# Changing a minibinder against a DUF1653 domain

The binder covered a stretch of β-strands and neighbouring loops on a DUF1653 domain-containing protein from Cytophagales, a surface that mixed hydrophobic and charged side chains. Every structure and binding outcome here was computed, and none was measured in an assay.

Target sequence: MNQKDYLVKATNNKDYNIRLCEILATGSETEACDKIYIIYKTPEGEYLKRVKHFHPMSGAPDVTYEIISSKEFAHYQQQKLI

Starting design, a 74-residue minibinder and the first working design: SKRVQQVAFLMIEYGDGNDGIPPEQVIKALKKLPKSKRAELRKAFEKILRKVVRSAARYRSNYNTFEEKMKAVA

Predicted starting complex, target first:
């Protein structure tokens, strides 16, 4: 049995299998690179944004998953990496 | 370049090992880069890693994972 779990729960309470998703973009929300995002395209055509927040004083980063609109995704595509 | 930066960020995310990034997607992204861009990728990865990781042990672990993947696509 595969111990790795690719099922993730987004803030809308739905589960997504990120193994079935396509990675569309990666980057940082901040110049410090302490909030790193990945944007996936789900099999149903949604945009799923993963943000990993690295806290300098903690041992483990926080990870969240959120569905974003196509307008929000276009904004990230126009954004320069910080 | 933007693609090099995006791959560097992906490698940072993968280097924590348990974040649910499928290994085949990492390999695919690395194979899309021309081999001539690998020095630039390493430089970008190291720069980002120094910003996000404060412990020598975590730095070494992430760097070793990066080197393993670079060898896998060599």
């Amino acid at each position: 049995m595969n111990q790795k779990d690719y099922l993730v729960k987004a803030t809308n309470n739905k589960d997504y299998n990120i193994r079935l998703c396509e990675i569309l973009a990666t980057g940082s929300e901040t110049e410090a690179c302490d909030k790193i995002y990945i944007i996936y395209k789900t099999p149903e055509g949604e945009y799923l944004k993963r943000v990993k927040h690295f806290h300098p004083m903690s041992g483990a980063p926080d990870v969240t998953y959120e569905i974003i609109s196509s307008k929000e995704f276009a904004h990230y595509q126009q954004q320069k990496l910080i | 370049s933007k693609r090099v930066q995006q791959v560097a960020f992906l490698m940072i995310e993968y280097g924590d090992g348990n974040d649910g990034i499928p290994p085949e997607q990492v390999i695919k992204a690395l194979k899309k880069l021309p081999k001539s861009k690998r020095a630039e990728l390493r430089k970008a990865f190291e720069k980002i890693l120094r910003k996000v990781v404060r412990s020598a042990a975590r730095y070494r672990s992430n760097y070793n994972t990066f080197e393993e993947k670079m060898k896998a696509v060599a």

## 1. F9L

Binder F9, in helix 1, lay against target G27, S28, C33 and I36. Relative to the working design, leucine raised the predicted affinity, and F9L was kept. L9 retained G27 and I36, while binder L10 gained target I23 and I38. The smaller side chain may have let the helix settle differently.

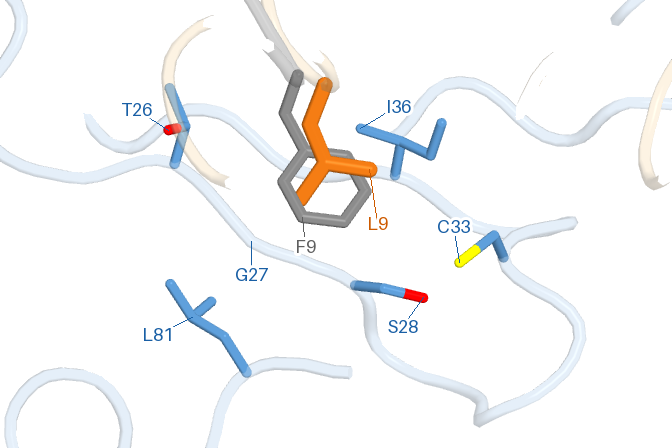
F9L beside target G27, S28, C33 and I36, with the old side chain gray, the new one orange and target residues blue. Each close-up shows one of several predicted models, with close polar atoms joined by dashes; the text goes by what most predictions agree on, which may be fewer bonds.

## 2. I12F

Binder I12, in helix 1, touched target I36 and F54. Against the working design, I12F likely tied on binding and was dropped. The ring reached the same partners, so its extra bulk apparently added little.

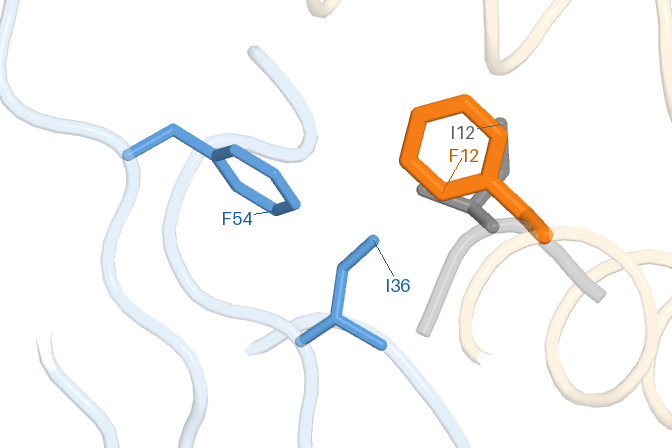
I12F with target I36 and F54.

## 3. P22A

Binder P22, in the loop after helix 1, rested on target Y6, I18 and R19. Bearing P22A, the binder was predicted to bind about as strongly, and proline stayed. Alanine kept only Y6, suggesting that the other proline contacts were dispensable.

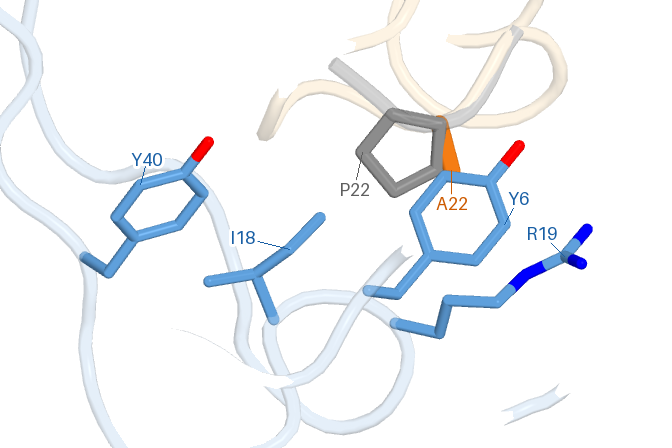
P22A with target Y6, I18 and R19.

## 4. E13A

Binder E13, in helix 1, touched target I36, I38 and K52, formed a salt bridge with R50, and hydrogen-bonded to K52 through its backbone. With alanine, the predicted affinity rose greatly, and E13A was carried forward. A13 touched only I38. Burying a carboxylate beside isoleucines may have cost more than the salt bridge repaid.

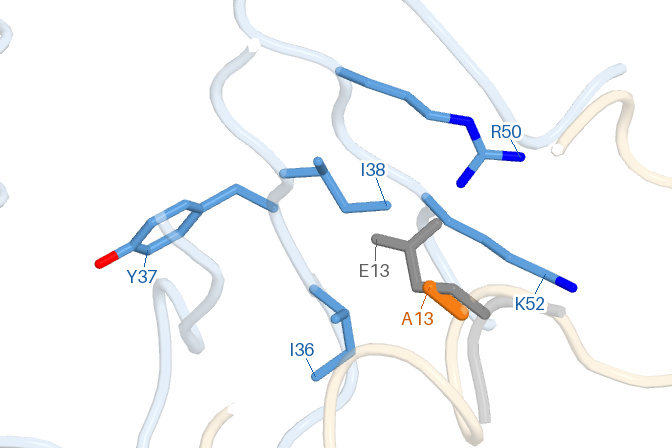
E13A with target I36, I38, R50 and K52.

## 5. R3E+V53A

Neither binder R3, in helix 1, nor V53, in the loop after helix 3, had lasting contact with the target. The pair likely won on binding and joined the working design. The new residues also stayed clear, but binder R54 gained hydrogen bonds to the backbone of target F54 and H55, and binder A13 gained a backbone bond to target K52. The benefit was presumably indirect and could not be assigned to either change.

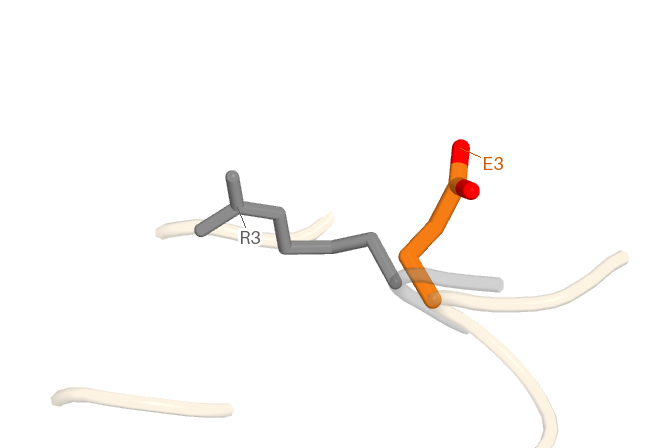
R3E, with no target residue close enough to draw.

## 6. G20P+R54K

Binder loop residue G20 grazed target Y6, I18, R50 and Y65, while binder R54 bonded to the backbone of target F54 and H55 and leaned on P56. This mutant was predicted to bind far less strongly and was discarded. P20 touched Y6, and K54 lost hold of the target. Proline may have strained a loop that needed glycine's flexibility, although the changes were not separated.

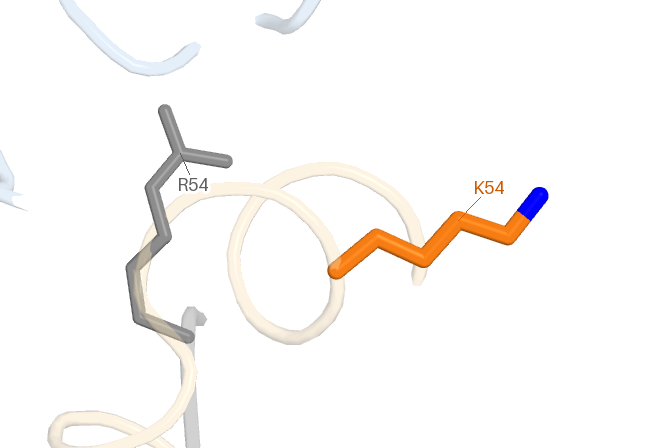
R54K, with the old binder laid onto the new pose and no target residue close enough to draw.

## 7. A13Y+E24Q

Binder A13 made a backbone hydrogen bond to target K52, and binder E24, in helix 2, formed a salt bridge with target R19. Together the changes lowered the predicted affinity greatly, and neither was kept. Y13 reached target I36, F54 and the C33 backbone, while binder I12 lost I36 and F54, and Q24 had no partner. Crowding by tyrosine, the missing salt bridge, or both could have been responsible.

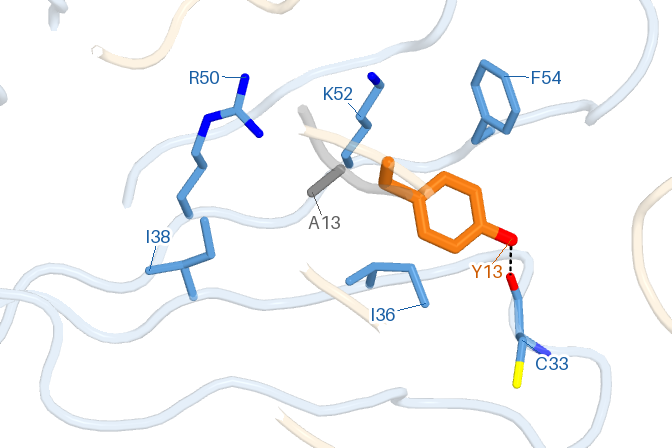
A13Y with target C33, I36, K52 and F54.

## 8. Q5N+L9Y+E24V+K51E

In the binder, Q5 of helix 1 brushed target I82, L9 touched G27, S28 and I36, E24 paired with R19, and K51 of helix 3 bonded to the E31 backbone. The mutant likely lost on binding by a wide margin and was set aside. N5 and V24 made no lasting contact, Y9 added target T26, and E51 lay against C33. The R19 salt bridge was again missing, which made it a suspect without isolating it.

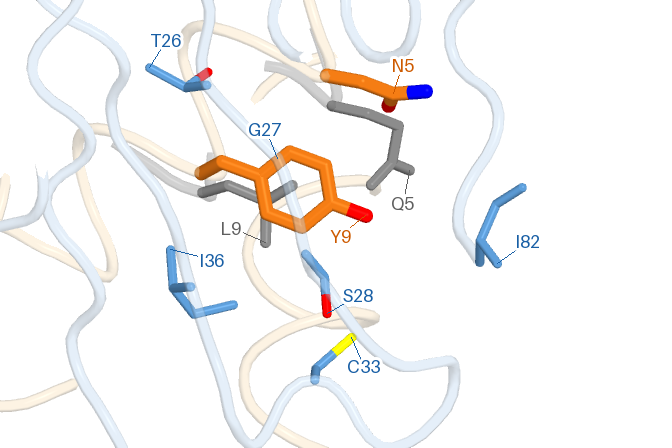
L9Y and Q5N with target T26, G27, S28, I36 and I82.

## 9. K2S+L9F+A56P+A57E

Binder K2, in helix 1, touched target L81, and L9 touched G27, S28 and I36. Binder A56 and A57, in helix 4, stood clear of the target. With these substitutions, the binder was predicted to bind more strongly, and all were kept. F9 added target T26, while S2, P56 and E57 made no lasting contact. Since leucine had earlier beaten phenylalanine, the gain may have come from the accompanying changes or the altered background.

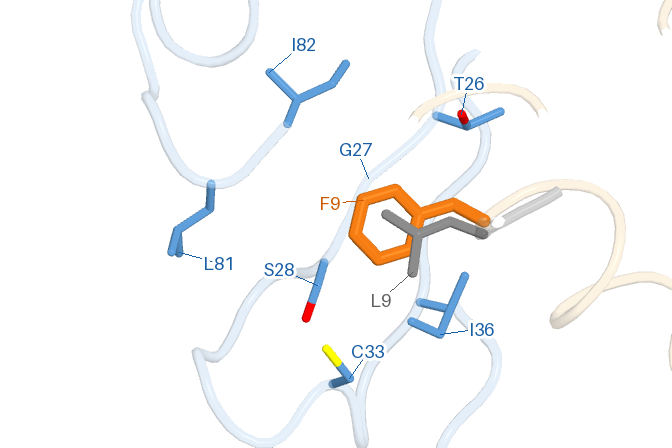
L9F with target T26, G27, S28 and I36.

## 10. P22F

Binder P22 still rested on target Y6, I18 and R19. Phenylalanine lowered the modelled affinity sharply and was rejected. F22 met the same residues, but binder L10 lost target I23, A13 lost I38, and Q25 lost its bond to the I18 backbone. Given that alanine was tolerated, the large ring probably disturbed the surrounding fit.

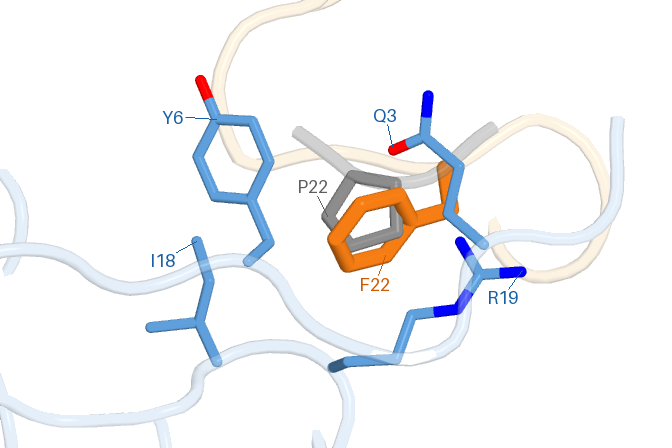
P22F with target Y6, I18 and R19.

## 11. Q25K

Binder Q25, in helix 2, touched target I23 and Y40 and hydrogen-bonded to Y40 and the I18 backbone. Q25K likely tied with the working design and was not adopted. Lysine lay along I18, R19, I23 and Y40 and bonded to the C21 backbone, apparently an even trade.

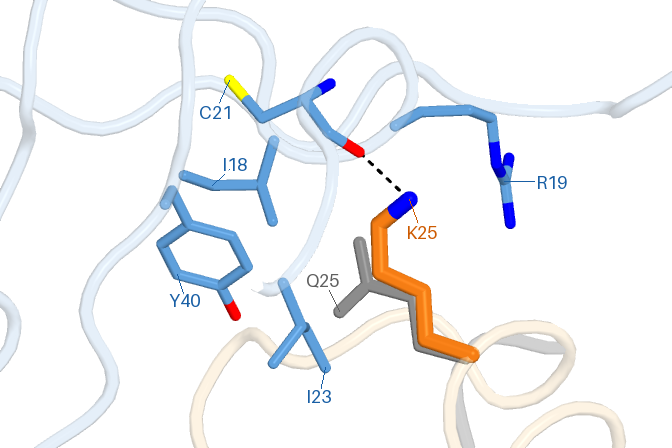
Q25K with target I18, R19, C21, I23 and Y40.

## 12. K51Q+R54Y

Binder K51 bonded to the target E31 backbone and touched C33. Binder R54 bonded to the backbone of target F54 and H55 and touched P56 and M57. The mutant was predicted to bind with similar strength, so the working design stood. Q51 bonded to the A32 backbone, and Y54 lay against target F54, H55 and P56, perhaps replacing hydrogen bonds with ring contacts.

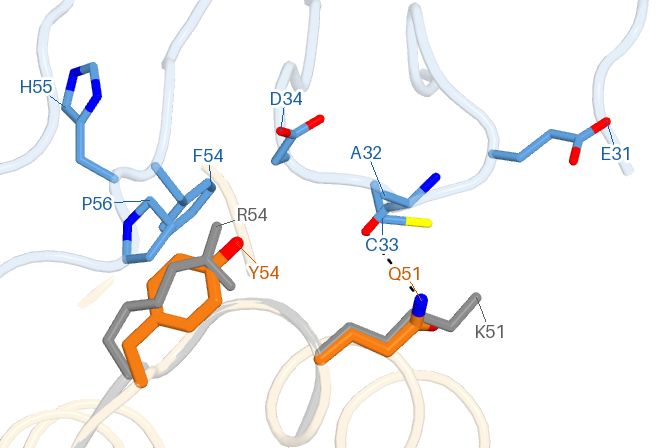
R54Y and K51Q with target E31, A32, C33, F54, H55 and P56.

## 13. R54H

Binder R54 had the same contacts along the target loop from F54 to M57. Histidine neither raised nor lowered the predicted affinity appreciably, and arginine stayed. H54 touched only P56. Arginine's hydrogen bonds thus seemed optional, which strengthened the suspicion against G20P in mutant 6.

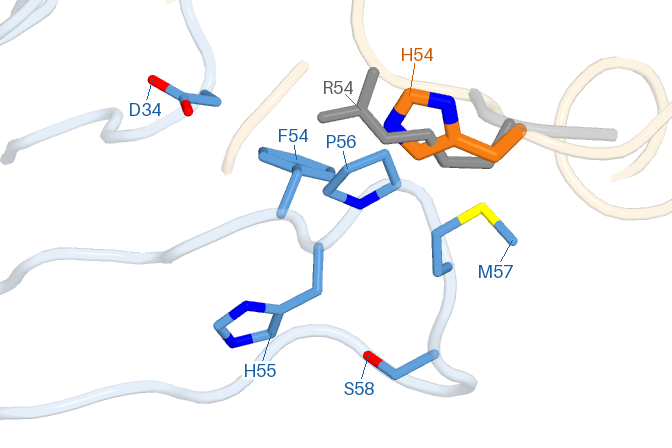
R54H with target F54, H55, P56 and M57.

## 14. F9Y+R58A

Binder F9 covered target T26, G27, S28 and I36, and binder R58, in helix 4, bonded to the backbone of target S58 and G59. The pair likely tied on binding and was dropped. Y9 kept the same partners, while A58 lost contact. Unless the effects cancelled, neither change mattered much, making tyrosine an unlikely sole cause of the loss in mutant 8.

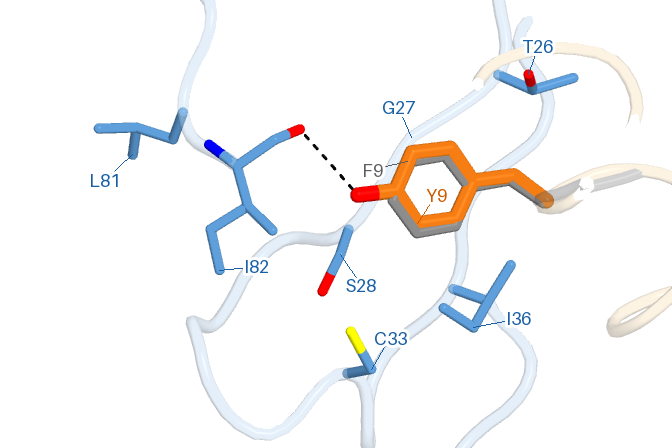
F9Y with target T26, G27, S28 and I36.

## 15. I12T

Binder I12 now touched only target F54. Bearing threonine, the binder was expected to bind about as strongly, and the change was not kept. T12 retained F54 and made a backbone hydrogen bond to target K52. As with phenylalanine, side-chain identity seemed to matter little here.

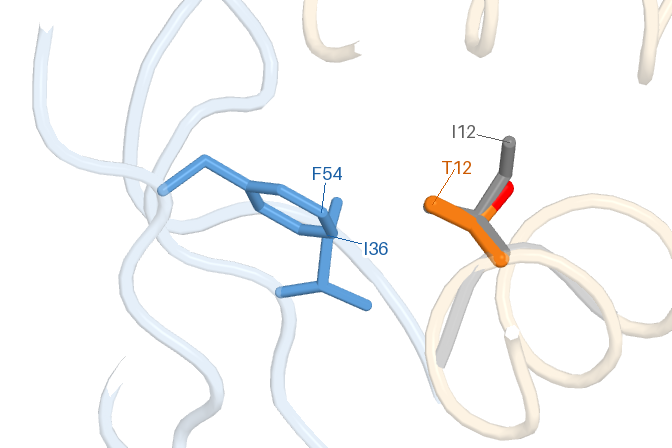
I12T with target I36 and F54.

## 16. K51M

Binder K51 bonded to the target E31 backbone and touched C33. Methionine left the predicted affinity about level, and lysine stayed. M51 lay against A32 and C33, so nonpolar contact may have made up for the lost hydrogen bond.

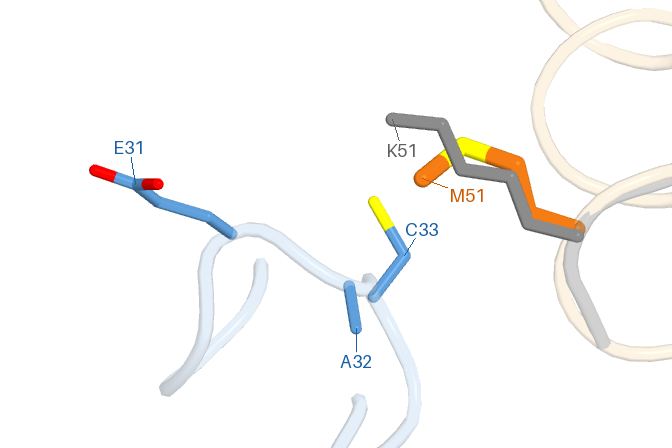
K51M with target E31, A32 and C33.

## What the predictions favored

The best design was mutant 9, which differed from the start by K2S+R3E+E13A+V53A+A56P+A57E. It was predicted to bind far more strongly than the starting design, with a confidently modelled interface.

Final sequence: SSEVQQVAFLMIAYGDGNDGIPPEQVIKALKKLPKSKRAELRKAFEKILRKVARSPERYRSNYNTFEEKMKAVA

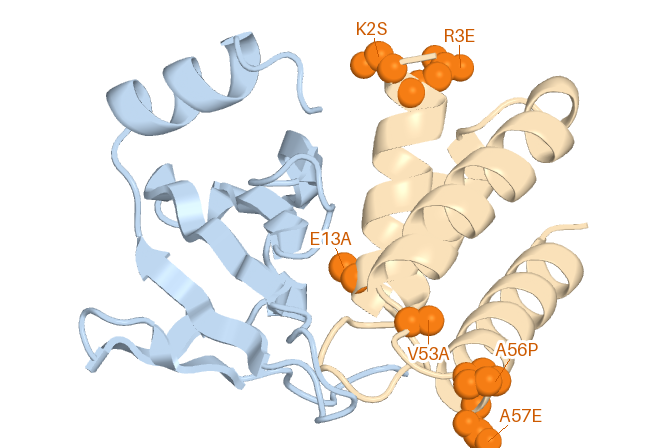
The final complex, with the target pale blue, the binder pale orange and side chains that differ from the start as orange spheres.

The predictions favored a largely hydrophobic helix 1 against the target's strands. The clearest preference was for small, uncharged alanine over glutamate at binder position 13, beside target I38. Position 9 suited leucine or an aromatic ring over target G27 and I36, depending on the background. Binder L10, I21, I48 and V52 supplied further nonpolar contact with target I23, I38, C33 and F54, but were never varied.

Among the polar contacts, binder D19 paired with target K52 and was also untested. Binder E24 paired with target R19 and looked worth keeping, although it was only replaced alongside other changes. Binder positions 12, 25, 51 and 54 each tolerated alternatives without a predicted gain.

The predictions favored a compact residue at binder position 22, either proline or alanine, and argued against phenylalanine there. Less certainly, they also argued against tyrosine at position 13 and proline in place of G20.